Client: What are we starting from, and how does it sit?

Consultant: The target is a flavodoxin from Bacillota: MRTIILYYTFGGATMTEAEKLASELKADCVRVREKKKRGLFTAFLPGCPQAMKRKASDIEPLGVDLTGYDRIALGAPIWASYPAPAFNSMVKLLPANKEVELFFCSGGGDTSESRAGTIKLVEDMGCTVVSYRDVNTGGKPKKLEE

The starting design is a helical minibinder: MSKLEELLEKVMDYIEGDLIEFTEDIMKLEKKLPSDEFFKVASKKLKKLKKKILKSFEENYNIDDPTVKEVGKILKKEFKKLKEAIKKMAQ

Backbone model:
Amino acid sequence: MRTIILYYTFGGATMTEAEKLASELKADCVRVREKKKRGLFTAFLPGCPQAMKRKASDIEPLGVDLTGYDRIALGAPIWASYPAPAFNSMVKLLPANKEVELFFCSGGGDTSESRAGTIKLVEDMGCTVVSYRDVNTGGKPKKLEE
Amino acid sequence: MSKLEELLEKVMDYIEGDLIEFTEDIMKLEKKLPSDEFFKVASKKLKKLKKKILKSFEENYNIDDPTVKEVGKILKKEFKKLKEAIKKMAQ
Repeated sequence: MRTIILYYTFGGATMTEAEKLASELKADCVRVREKKKRGLFTAFLPGCPQAMKRKASDIEPLGVDLTGYDRIALGAPIWASYPAPAFNSMVKLLPANKEVELFFCSGGGDTSESRAGTIKLVEDMGCTVVSYRDVNTGGKPKKLEE
Repeated sequence: MSKLEELLEKVMDYIEGDLIEFTEDIMKLEKKLPSDEFFKVASKKLKKLKKKILKSFEENYNIDDPTVKEVGKILKKEFKKLKEAIKKMAQ
């Protein structure tokens, strides 16, 4: 089984989870980047409505052919109970007839509100969701040490 | 990656959840309140968030370190940008 992980990260928490998963699965791991940079603190003011509307942000070319993999994992942060906009862009890149794993990272949020719609987006590409995880990667603000 | 970039990334990881929660609160307030009331309540919430984050940062890092000082300046600038964005939402 050949697995690839695609992930979008804004801070670093989704990247950390993706790298951990890549090591555990011995999977290829590719960071997805938006073409336009977001402001550090202001990112979420437009980004959260965009996520809730399922807007696909403009992303840099992937640089890898997904058709050669049996399983594709998609990772993104959780913005306002929805996957960040770049997740929608990654879904549009999915080739048909693949098994898909989904993991969404936050310090305390979850995607229960959006889960069914997110699975449908993947299924509409001709894929099957075989794993779905909301990952707690830190918790609410705590000491900025370590 | 520079020491500055590493520290900033670590700090952003810790506060991202707070920034998202704040943004969610602001979006709910904008829908519920008239513009004058919205700006007043949102500004109070931002001041509380700023105080919490900067206090935690100053308690956990040596503010005499030049890299820590520079990250602190970046955080303060970003709070100003966030306030300006909220002000525009109220117009």

Nothing here has been assayed; the structures and all effects on binding are a model's predictions. The binder's first and third helices surround the target's Leu40, Phe41, Phe44 and Leu45. The first also reaches the target's Gly12, Trp79, Ala80 and tail. Each mutant is compared with the template, meaning the best design so far.

Client: What does L8F+Y14F+E21D do?

Consultant: It is inferior by the score. Binder Phe8 still rests on target Leu40, but binder Met12 loses that contact. Where Tyr14 lies against the target's Lys142 and Leu144, Phe14 only grazes Gly139. Position 21 has no stable contact either way. The lost packing may matter, but no single edit can be blamed.

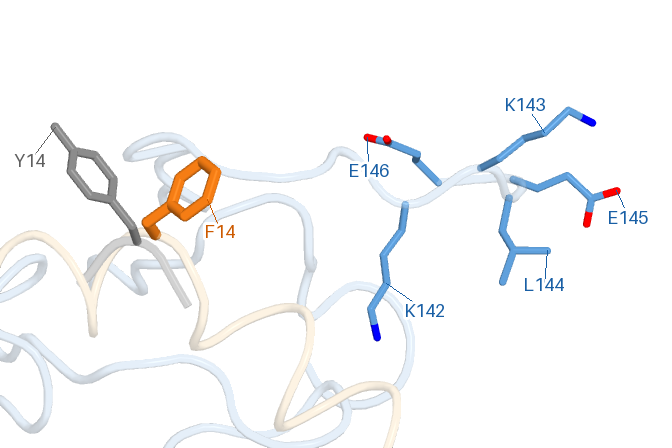
Y14F near target Lys142 and Leu144, with the old side chain gray, the new one orange and the target's residues blue. These views use one predicted model apiece and draw its polar contacts as dashes; the text goes by what most predictions agree on, which may be fewer bonds.

Client: And M27H?

Consultant: The modelled interface improves. Histidine keeps methionine's contact with target Pro49 and adds a hydrogen bond to the backbone of target Leu45. A ring that can both pack and donate a hydrogen bond seems to suit this spot. Binder Asp13 also picks up target Gly11. This becomes the template.

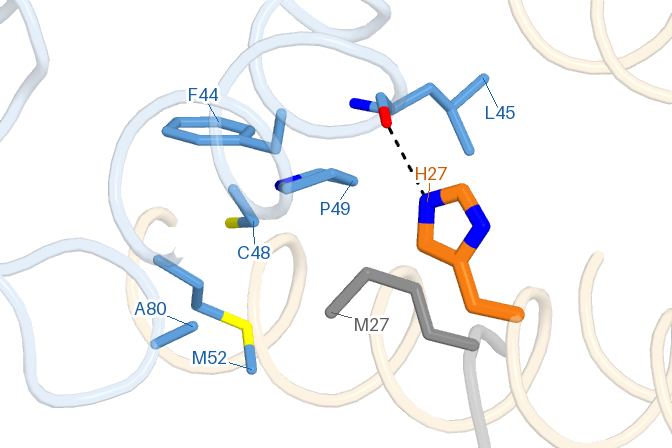
M27H beside target Leu45, Cys48 and Pro49.

Client: How does L8N+I26L+L75F fare?

Consultant: It is predicted to bind worse. The smaller, polar Asn8 hardly reaches target Leu40, position 26 still just brushes target Leu45, and Phe75 meets target Phe41 as leucine does. Binder Leu82 loses Leu45, and Asp13 loses Gly11. Thinner hydrophobic cover is a plausible cause.

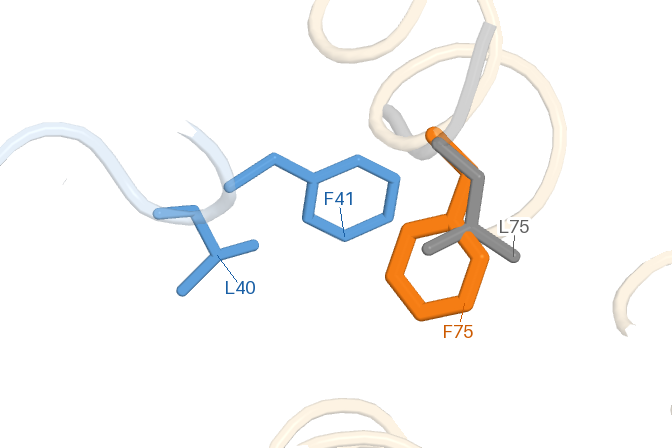
L75F with target Leu40 and Phe41.

Client: What about Y14M alone?

Consultant: The score is essentially unchanged, so the template stays. Tyr14 has no persistent contact in this template, and methionine only skims target Lys140, so little is traded, though binder Asp13 loses target Gly11.

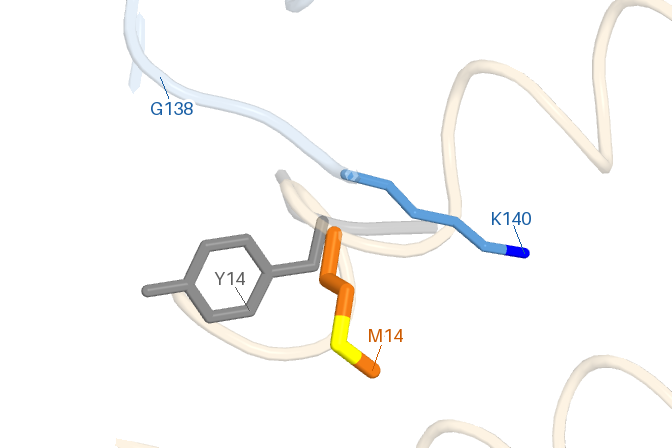
Y14M near target Gly138 and Lys140.

Client: What happens with L82S?

Consultant: The modelled interface deteriorates sharply. Leu82, on the third helix, nestles against the target's Phe41, Thr42 and Leu45. With serine, the binder cannot be placed reliably. A small polar side chain probably leaves this greasy patch unfilled.

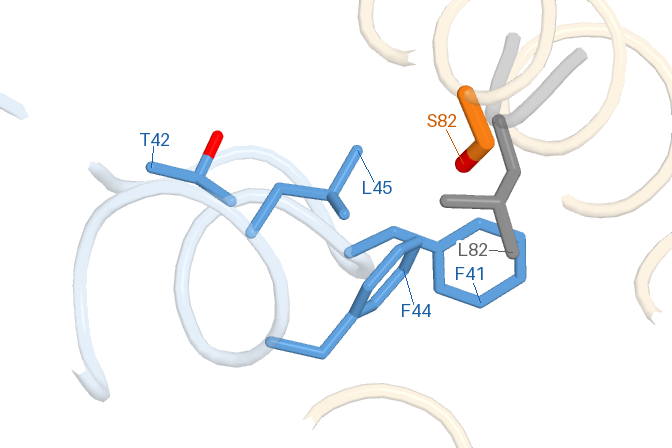
L82S among target Phe41, Thr42 and Leu45.

Client: And serine at another position, E78S?

Consultant: That is far inferior by the score. Glu78 lies against target Leu40 and Phe41 and hydrogen-bonds to the backbone of both. Serine keeps only the Phe41 packing. It is presumably too short to secure that loop as the carboxylate does.

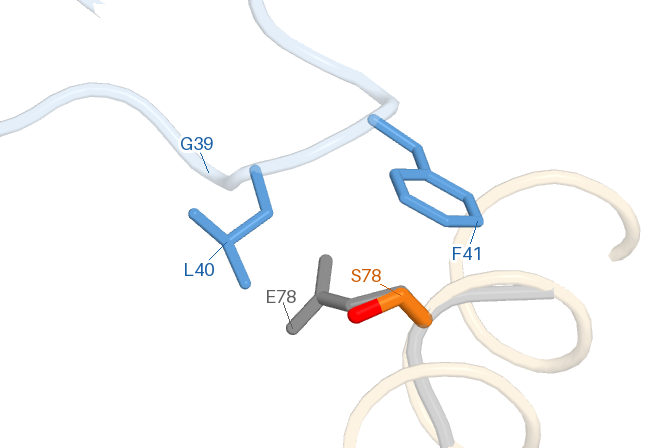
E78S next to target Gly39, Leu40 and Phe41.

Client: How about D13Y+I26F+F79L?

Consultant: This mutant is predicted to bind much worse. Asp13 hydrogen-bonds to the backbone of target Gly12 and Ala13. Tyr13 gives up both bonds, still touches Ala13, and bonds to target Thr137's backbone instead. Phe26 gains packing against target Leu45, and Leu79 keeps Phe41. Binder Glu9, Glu16 and Ile20 each lose a contact. A bulky ring may suit the glycine-rich loop poorly, but that edit is not isolated.

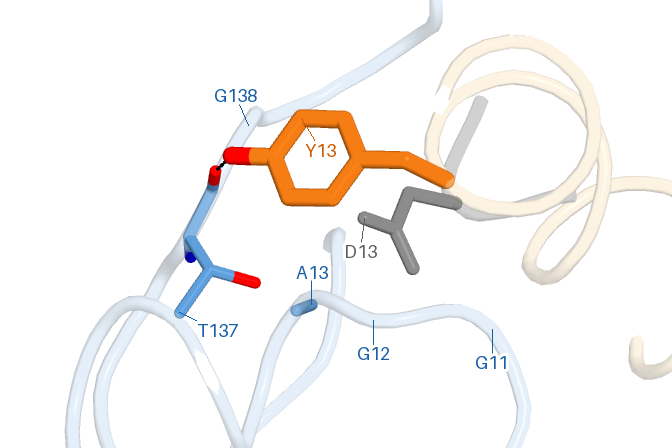
D13Y near target Gly12, Ala13 and Thr137.

Client: What does M12Y give?

Consultant: A large drop in the score. Met12 spans target Leu40 and Phe41, whereas tyrosine touches Gly11 and Leu40 and misses Phe41. Binder Leu8 loses Leu40 too. New contacts from binder Tyr14, Phe57 and Asn60 to target Leu144 do not compensate. The rigid ring seems unable to fit where the flexible methionine does.

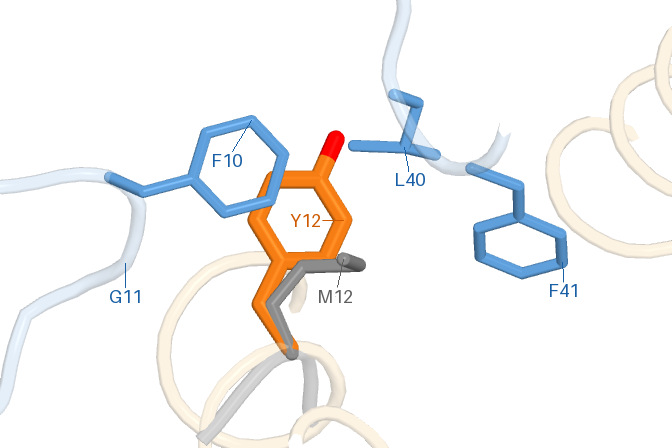
M12Y with target Gly11, Leu40 and Phe41.

Client: And E9F+E16Y+E78K?

Consultant: Predicted binding is far worse. In the template, Glu9 meets target Gly11 and Gly12, Glu16 lies on Phe44, and Glu78 holds the backbone of Leu40 and Phe41. The mutant has no trustworthy placement, so its contacts cannot be read. Given E78S, losing Glu78 is a likely contributor.

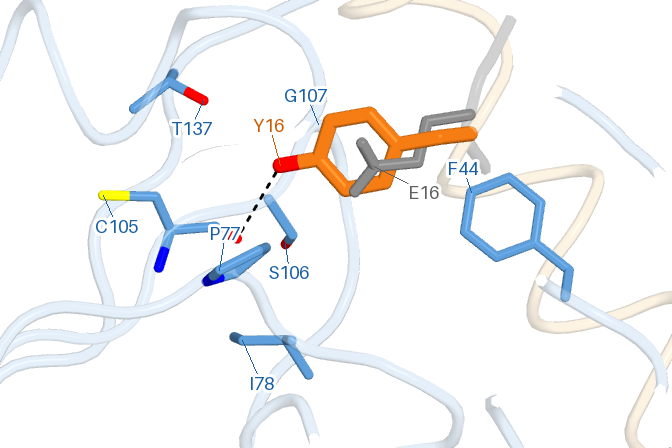
E16Y near target Phe44, Ile78 and Gly107.

Client: Does E24D make a difference?

Consultant: Yes, the modelled interface deteriorates. Glu24 reaches target Ala80, while aspartate makes no lasting contact. The charge is the same and the chain one carbon shorter, which suggests that reach matters here.

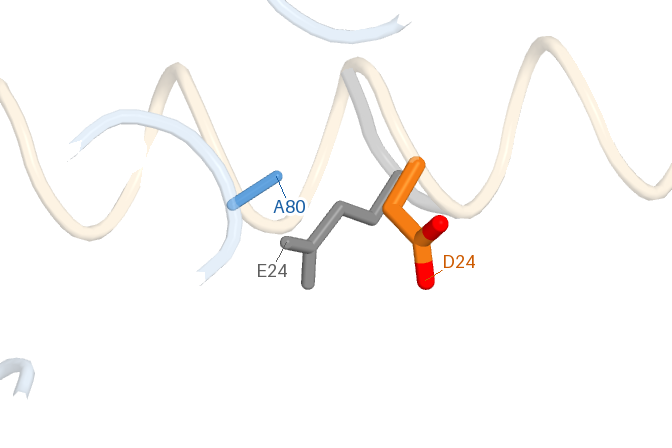
E24D beside target Ala80.

Client: What of E16K+K81R+A85E?

Consultant: It is much inferior by the score. The template's Glu16 contacts target Phe44, while Lys81 and Ala85 lightly touch Thr42, and Ala85 also Leu45. The mutant's position is too uncertain for contacts to explain the result. Both mutants replacing Glu16 fare badly, but each carries other edits.

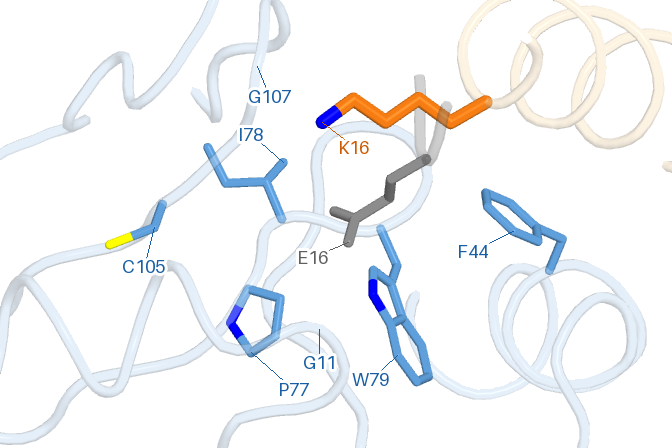
E16K near target Phe44, Trp79 and Gly107.

Client: And M12E?

Consultant: It is predicted to bind worse. Glutamate keeps target Leu40 but loses Phe41. Binder Asp13 and Ile20 lose target Gly11 and Cys48 respectively, while Tyr14 gains Leu144. Both replacements for Met12 give up Phe41, so a flexible, nonpolar chain seems the better match.

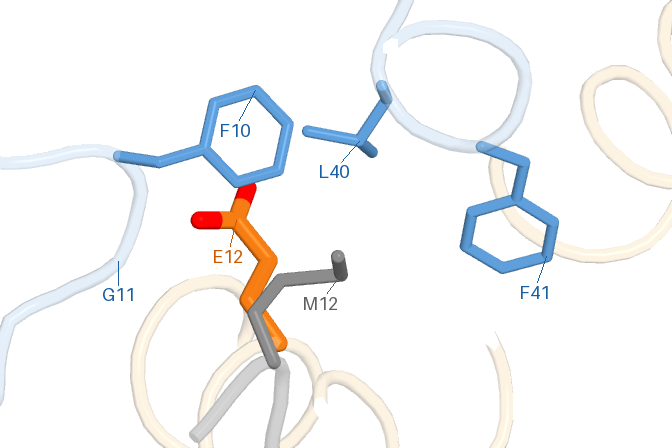
M12E with target Leu40 and Phe41.

Client: Where does K3R+K10F+Y14M land?

Consultant: It is superior by the score and becomes the template. Three positions without stable contacts now engage the target's tail. Arg3 lies along Leu144 and hydrogen-bonds to Glu145's backbone, Phe10 rests on Lys142 and Lys143, and Met14 meets Pro141. Lysine's long carbon chain can offer a ring a nonpolar surface. Binder Leu7, Asn60 and Tyr61 also gain tail contacts. Y14M alone is neutral, so the benefit probably needs at least one of the other edits.

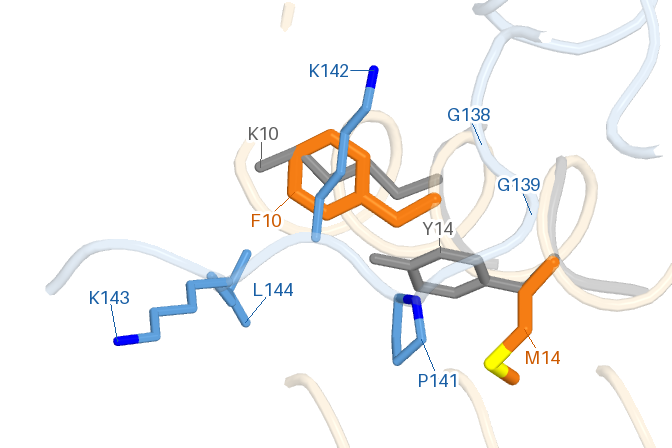
Y14M and K10F with target Pro141, Lys142 and Lys143.

Client: What does R3E+L19F+D65E do?

Consultant: The modelled interface deteriorates greatly. Glu3 loses both of arginine's tail contacts, perhaps repelled by target Glu145 and Glu146. Phe19 touches target Phe41 and Phe44 as leucine does, and Glu65 loses a faint contact with Leu144. Binder Phe10 trades target Lys143 for Lys140, and Thr23 gains Cys48. Crowding by Phe19 could also contribute.

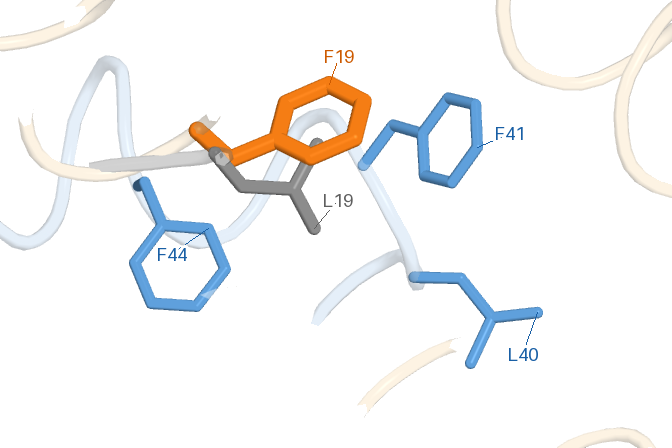
L19F beside target Phe41 and Phe44.

Client: And R3Y+L8V+V68R?

Consultant: Binding is predicted to be worse. Tyr3 only grazes target Leu144 and lacks the bond to Glu145. Position 8 stays marginal against target Leu40, Arg68 loses valine's light touch on Leu144, and binder Tyr61 loses its bond to target Lys142's backbone. A looser hold on the tail may explain it.

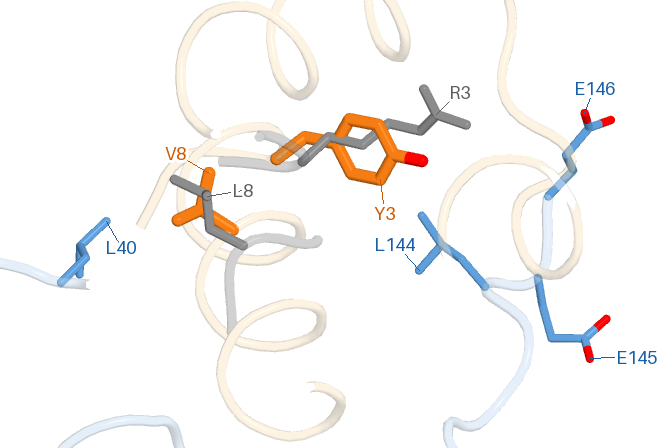
R3Y and L8V with target Leu40, Leu144 and Glu145.

Client: How does E9N+G17E+E24L compare?

Consultant: The modelled interface improves, giving a new template. Where Gly17 has no stable contact, glutamate reaches target Gly107 and Gly108 and hydrogen-bonds to Gly109's backbone. Glycine-rich loops expose amide groups that suit a carboxylate. Leu24 settles against target Ala80, which Glu24 only brushes in the previous template. Asn9 meets target Gly11 rather than Gly12, and binder Asp13 loses its packing on target Ala13. The credit cannot be divided among the three edits.

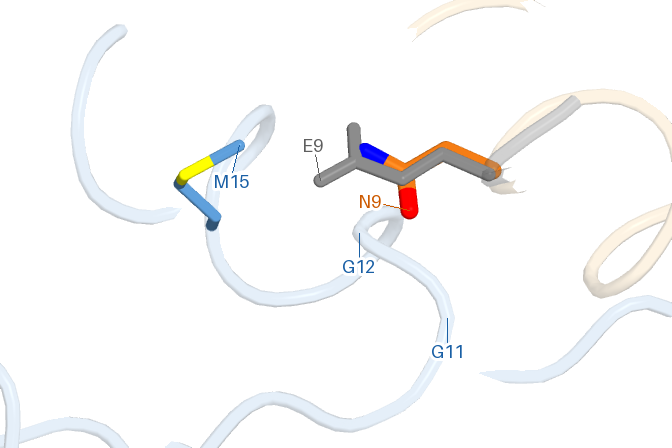
E9N near target Gly11, Gly12 and Met15.

Client: And K81N?

Consultant: Predicted binding is about the same, and the template stays. Lysine and asparagine both scarcely touch target Thr42, so this position seems peripheral.

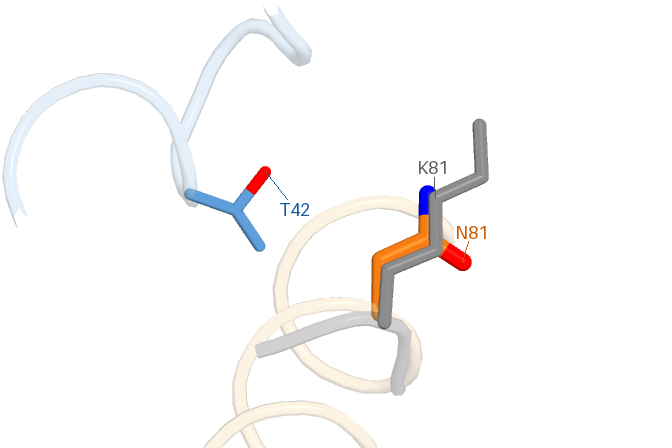
K81N beside target Thr42.

Client: Which design is best overall?

Consultant: The one carrying K3R+E9N+K10F+Y14M+G17E+E24L+M27H: MSRLEELLNFVMDMIEEDLIEFTLDIHKLEKKLPSDEFFKVASKKLKKLKKKILKSFEENYNIDDPTVKEVGKILKKEFKKLKEAIKKMAQ

It is far superior to the start by the score, and its interface is predicted with confidence.

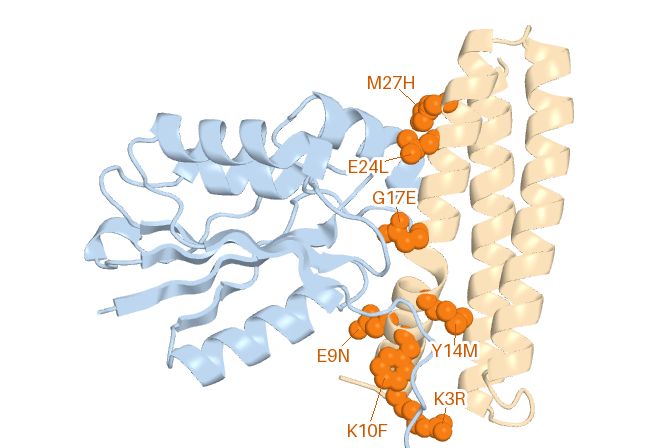
The whole final complex, with the target pale blue, the binder pale orange and side chains that differ from the start as orange spheres.

Client: So what does this target want from a binder?

Consultant: The predictions favor nonpolar cover for the target's Leu40, Phe41, Phe44 and Leu45. Single edits best support binder Met12 and Leu82, with Ile15, Leu19, Ile20, Leu75 and Phe79 completing the patch.

Around it, they favor polar groups that reach the target's backbone: binder Glu78 to Leu40 and Phe41, His27 to Leu45 and, less certainly, Glu17 to Gly109. Binder Asp13 ends up hydrogen-bonded to target Thr137 and salt-bridged to Lys142. Position 24 seems to need enough reach for target Ala80. The tail favors binder Arg3, Phe10 and Met14, though the evidence covers them only as a group.

Avoid serine at binder positions 78 and 82, tyrosine or glutamate at 12, and aspartate at 24. Be cautious about replacing Arg3, Asp13 or Glu16, since the mutants that do so are predicted to bind worse, although always alongside other edits.